# Side-chain swaps in a minibinder against a Comamonas DUF4279 protein

The target is a DUF4279 domain-containing protein from Comamonas.

Target sequence: MLISVQIFMQGDSLHPQEITEQIGISPTYAYAMGEKWMTGQGAIRSRPTGLWRWGISDEYDDAALISIVKRFCQPLSLCACSISEISGVERTWIDIFICKEMAEGDSSEVAFNLDSVSLKALCALNLPLEFTTSVIRAKS

Starting binder sequence: MSIEEKSRAELFRDIVNAARELGMDEELDKILNSPNPIKIVVEGDRASVYLVDENGEEELVLSIDVDEIPEEEEQ

All structures and outcomes here are computed predictions, and none has been measured experimentally.

## Candidate 1: K39T and E68Y

Swapping K39T and E68Y into the starting binder is favored by the calculation. Binder K39 has no stable partner, whereas threonine rests against target R137 and K139. In the binder's loop, Y68 gives up the glutamate's salt bridge to target R45 but lies against both W37 and R45, flat groups that suit an aromatic ring. Either swap could be responsible, and both enter the template, the best design so far.

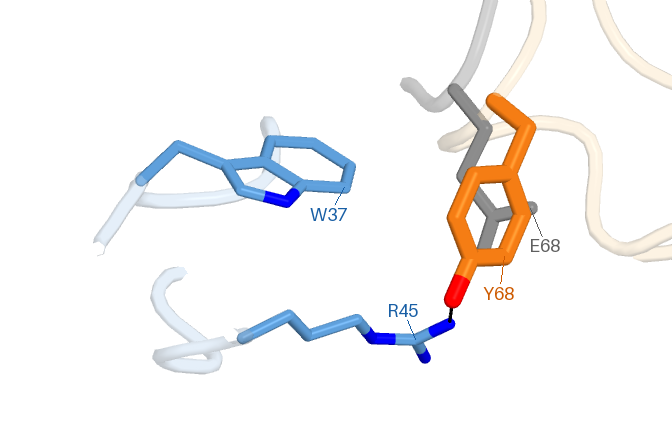
E68Y beside target W37 and R45, with the old side chain gray, the new one orange and target residues blue. Here and below, any dashes link polar atoms that lie close in one sampled model; the text goes by what most predictions agree on, which may be fewer bonds.

## Candidate 2: E21D and I38L

With E21D and I38L, the design is expected to be a weaker binder than the template. Binder E21, in the first helix, touches target Y29 and L51, hydrogen-bonds to Y31 and forms a salt bridge with R53. The shorter aspartate only grazes this patch. Binder L38 preserves the backbone hydrogen bonds to target V135 and R137, so lost reach is the more visible explanation, although leucine may contribute. Neither swap is kept.

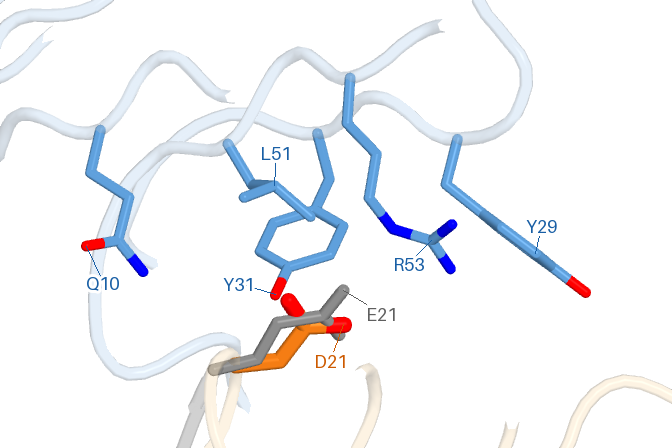
E21D with target Q10, Y29, Y31, L51 and R53.

## Candidate 3: R8Q and A9P

R8Q and A9P together are predicted to stabilize the complex. Binder Q8 meets target E101 and I136 as arginine does, without the positive charge. Binder P9 retains contact with target L2 and C99 and trades E101, including a backbone hydrogen bond, for I136. Its nonpolar ring may suit this patch and stiffen the beginning of the helix, though the two effects are not separated. Both swaps join the template.

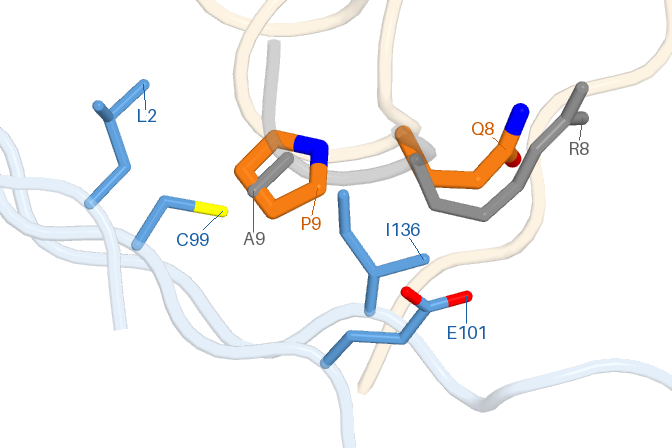
A9P and R8Q with target L2, C99, E101 and I136.

## Candidate 4: F12M and E74D

The candidate carrying F12M and E74D is expected to be a stronger binder. Binder M12 keeps the phenylalanine's contacts with target F97 and S134 and adds C99, perhaps because a flexible chain follows the sheet better than a rigid ring. Nearby, binder P9 shifts from target I136 to E101. Binder D74 brushes target T28, where glutamate has no lasting contact. Both are carried forward.

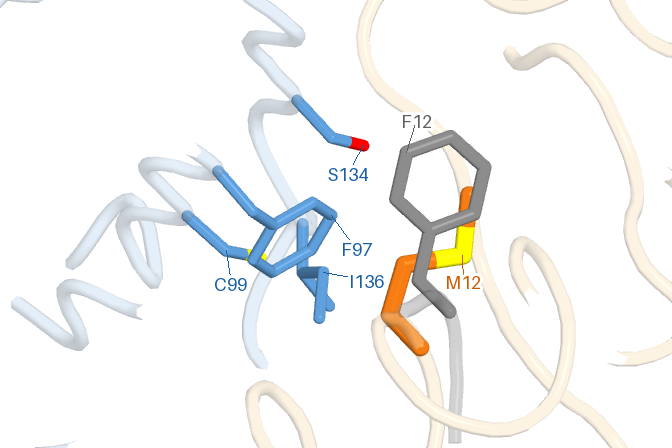
F12M with target F97, C99, S134 and I136.

## Candidate 5: E10N and N17Y

E10N with N17Y is strongly disfavored by the calculation. Binder N10 settles closer to target L2. Binder Y17 exchanges the asparagine's hydrogen bond to target Q6 for one to D95 and leaves R53. Binder M12 also loses target F97, and binder Q8 loses target E101, suggesting that the bulky ring displaces the helix. The template stands.

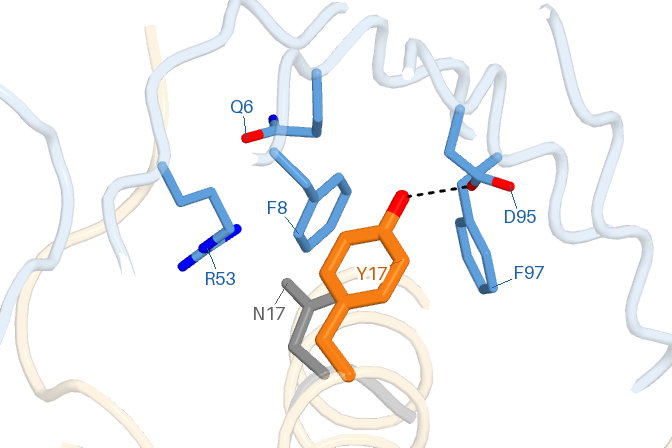
N17Y with target Q6, F8, R53, D95 and F97.

## Candidate 6: D14N and E72V

Introducing D14N and E72V is predicted to destabilize the complex. Each swap removes a negative charge, but neither binder position engages the target consistently before or after. The contacts do not explain the result, and the pair is dropped.

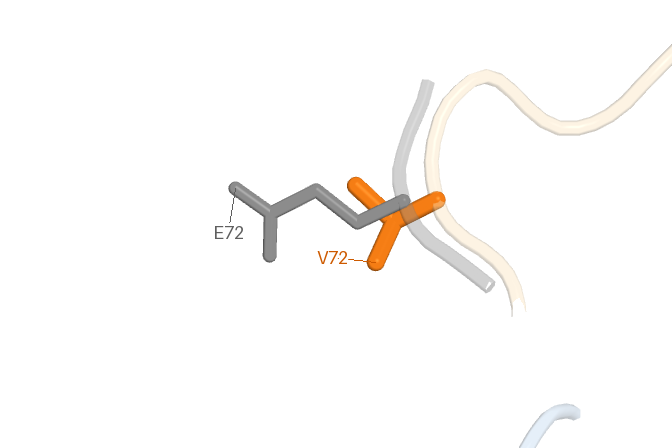
E72V, with no target residue near enough to draw.

## Candidate 7: E21D and E73D

Combining E21D with E73D is expected to give a much weaker binder. Binder D21 loses the hydrogen bond to target Y31, instead touching Y29 and pairing with R53. Meanwhile, shortening binder E73 removes its own salt bridge to target R53. Both swaps conserve charge, so the placement of the acidic groups probably matters. Neither is retained.

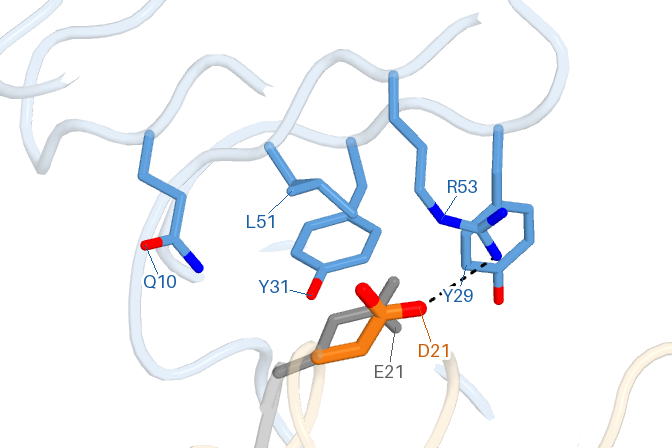
E21D among target Q10, Y29, Y31, L51 and R53.

## Candidate 8: E10Q and D65Q

The swaps E10Q and D65Q are disfavored by the calculation. Binder Q10 makes fuller contact with target L2, while binder Q65 only skims target Q41 and R45. Elsewhere, binder E72 gains a salt bridge to target R53 and binder P9 loses target E101. These mixed changes offer no clear cause, and the template is unchanged.

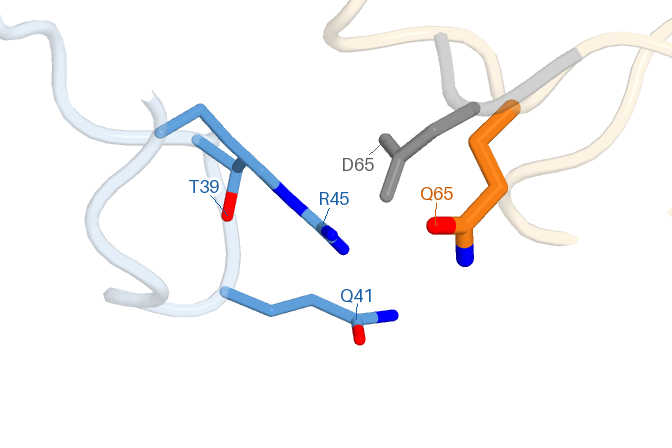
D65Q with target T39, Q41 and R45.

## Candidate 9: Q8E and L32R

For Q8E and L32R, the prediction is a more stable complex. Binder L32 merely touches target T132, whereas arginine hydrogen-bonds to it and forms a salt bridge with E130. Binder E8 stays on target I136 and pairs with K139, despite lying near the like-charged E101. Binder V16 also gains target F97, and binder P9 regains target I136. Better charge pairing at either site plausibly contributes, and the template takes both swaps.

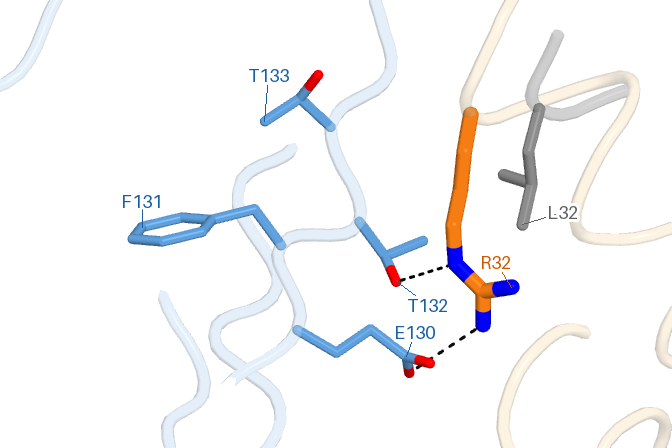
L32R with target E130, F131, T132 and T133.

## Candidate 10: P9H and E21R

P9H and E21R are predicted to destabilize the complex greatly. Binder H9 adds hydrogen bonds to target E59 and the E101 backbone but abandons I136. Binder R21 loses the hydrogen bond to target Y31 and brings positive charge near R47. Binder R13, N17 and R20 also shed contacts, so added bulk or repulsion may unseat the helix. Both swaps are discarded.

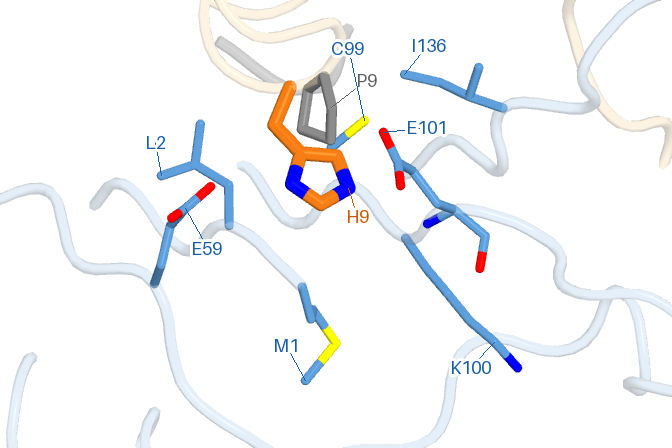
P9H with target M1, L2, E59, C99, E101 and I136.

## Candidate 11: E21I and R32D

With E21I and R32D, predicted binding is about the same as the template's. Binder I21 replaces the hydrogen bond to target Y31 with packing against Q10 and L51. Binder D32 loses the salt bridge to target E130 and the hydrogen bond to T132. New packing may offset these losses, or the polar contacts may be worth less than they appear. The template is not replaced.

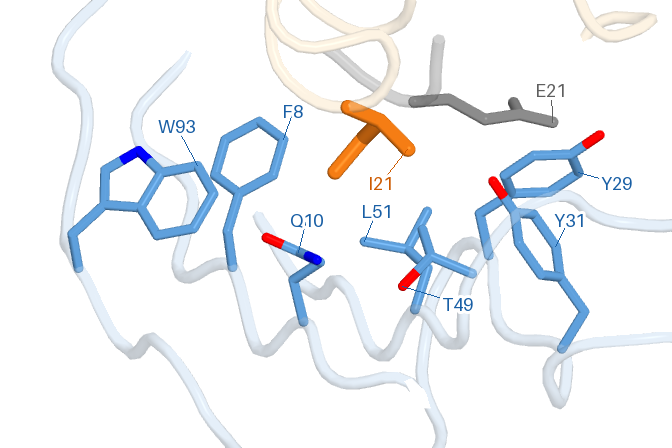
E21I with target Q10, Y29, Y31 and L51.

## Candidate 12: R32L and D74E

Reverting two positions through R32L and D74E is expected to weaken binding. Binder L32 still touches target T132 but cannot hydrogen-bond to it or pair with E130 as arginine does. Binder E74 exchanges a salt bridge with target R53 for hydrogen bonds to S57. Losing the charge pairs may explain the decline, though their shares are unknown. The template keeps R32 and D74.

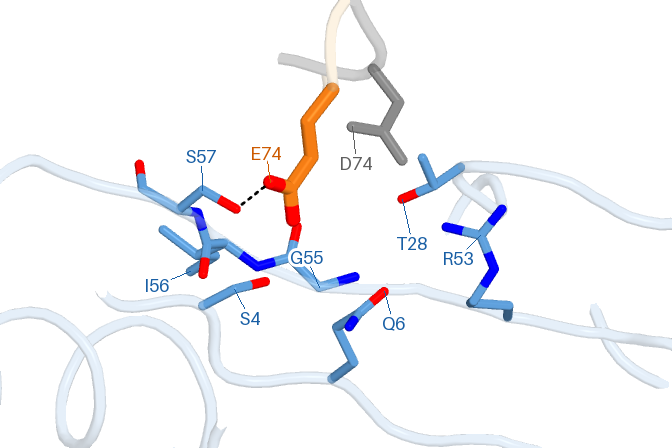
D74E with target T28, R53 and S57.

## Candidate 13: E10K and I38L

The pairing of E10K and I38L is disfavored by the calculation. Binder K10 removes a like-charge approach to target E59 and leans on L2. Binder L38 keeps its backbone hydrogen bonds but loses packing with target S134 and I136. Both candidates containing I38L fare worse, hinting that β-branched isoleucine suits this strand, although the swap is never made alone. Neither change is adopted.

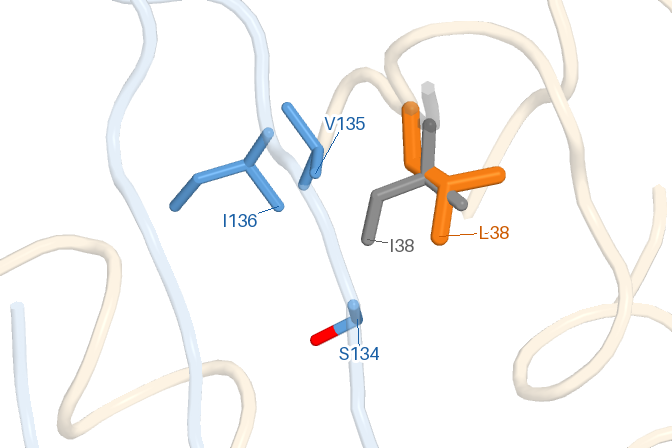
I38L with target S134, V135 and I136.

## Candidate 14: M12V and N17D

M12V plus N17D yields what is expected to be a far weaker binder. The local contacts do not show why: binder V12 keeps target F97 and C99 and adds I136, while binder D17 retains the hydrogen bond to target Q6 and gains a salt bridge with R53. The cost may lie farther away, where binder R20, R32 and I38 lose interactions with target Q10, E130 and S134, respectively. The pair is set aside.

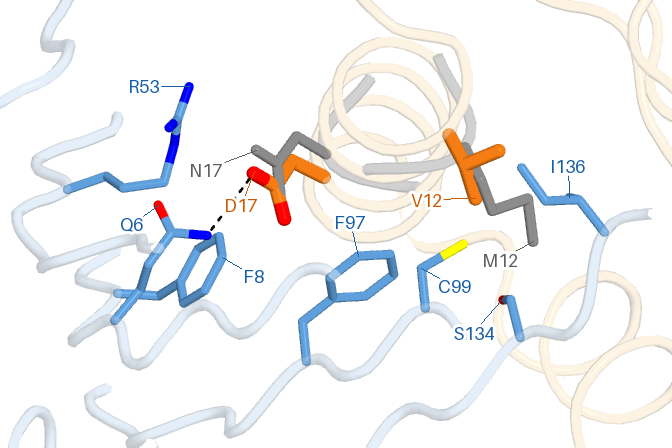
M12V and N17D with target Q6, F8, R53, F97, C99 and I136.

## Candidate 15: E8R and T39K

Restoring two starting residues with E8R and T39K is predicted to destabilize the complex. Binder R8 forms a salt bridge with target E101, but now presents a like charge to K139, the glutamate's partner. Binder K39 loses the threonine's faint contact with target R137. Extra positive charge near this basic end of the target may be unfavorable. The template stays as it is.

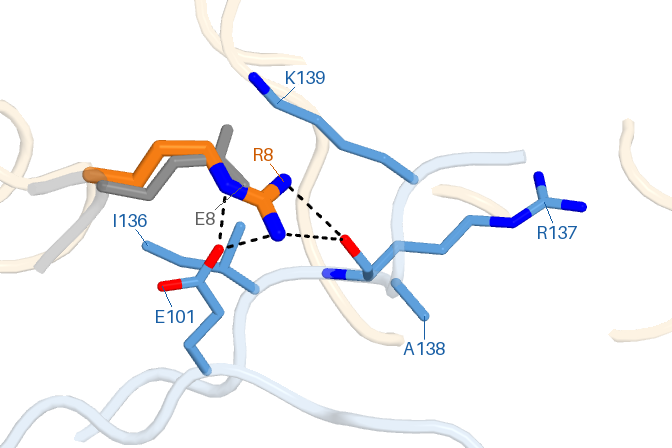
E8R with target E101, I136, R137 and K139.

## Candidate 16: N17Y and R32L

N17Y alongside R32L is disfavored by the calculation. Binder Y17 spreads over target Q6, F8, R53 and F97 but forfeits the hydrogen bond to Q6. Binder L32 again lacks the arginine's polar links to target E130 and T132, and binder R20 loses packing with target F8 and D95. The ring's broader coverage apparently does not compensate, and neither swap is kept.

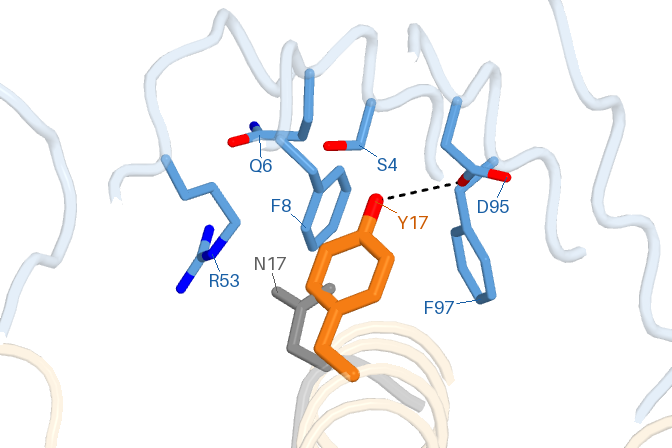
N17Y with target S4, Q6, F8, R53, D95 and F97.

## Candidate 17: E10D and D67F

After E10D and D67F, the design is expected to be a weaker binder. Binder D10 avoids the like charge of target E59 and only grazes L2. Binder F67 lies against target W37, T39 and R45, but sacrifices the aspartate's hydrogen bond to target T39 and salt bridge to R45. This loop position may prefer a polar side chain. Both swaps are left out.

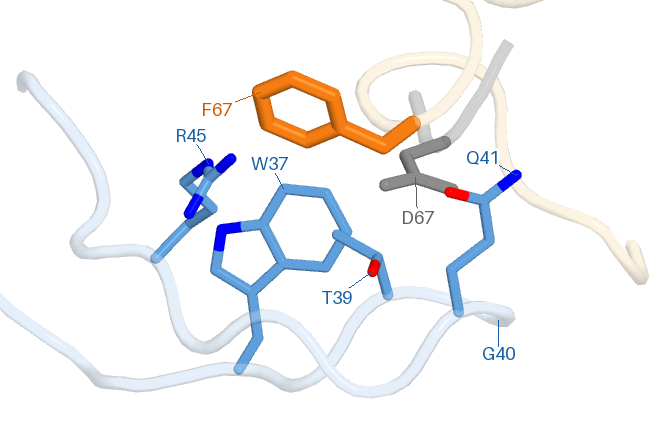
D67F with target W37, T39, Q41 and R45.

## Combined swaps: R8E, A9P, F12M, L32R, K39T, E68Y and E74D

Candidate 9 is the best design overall. The calculation favors it by a large margin over the starting binder and predicts its interface with confidence.

Final binder sequence: MSIEEKSEPELMRDIVNAARELGMDEELDKIRNSPNPITIVVEGDRASVYLVDENGEEELVLSIDVDYIPEEEDQ

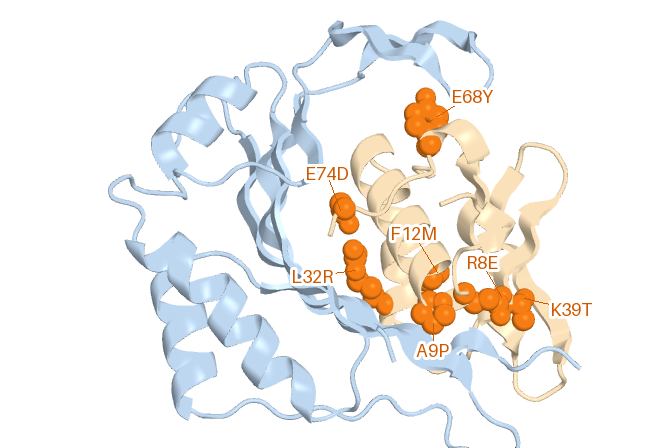
The whole final complex, with the target pale blue, the binder pale orange and side chains that differ from the start as orange spheres.

The predictions favor a binder whose first helix lies along the target's sheet. Nonpolar binder P9, M12 and V16 cover the patch formed by target L2, F97, C99 and I136, assisted by binder R13. Farther along, the preference turns polar: binder N17 offers a small amide to target Q6, and binder R20 pairs with target D95 and E130. Binder I38 joins the sheet edge through backbone hydrogen bonds to target V135 and R137.

Around this core, the favored design places acids at binder positions 8, 67 and 74, facing target K139, R45 and R53, respectively. It also has threonine at 39, an aromatic ring at 68 against target W37, and arginine at 32 beside target E130. Glutamate suits binder position 21, although I21 with D32 does about as well, so neither E21 nor R32 appears indispensable.

The predictions argue against tyrosine or aspartate at binder position 17, aspartate or arginine at 21, histidine at 9, leucine at 38, phenylalanine at 67, and positive charges at both 8 and 39. Because the swaps come in pairs, each preference is an inference. Across the series, a new local contact often fails to improve predicted binding when established contacts elsewhere are lost.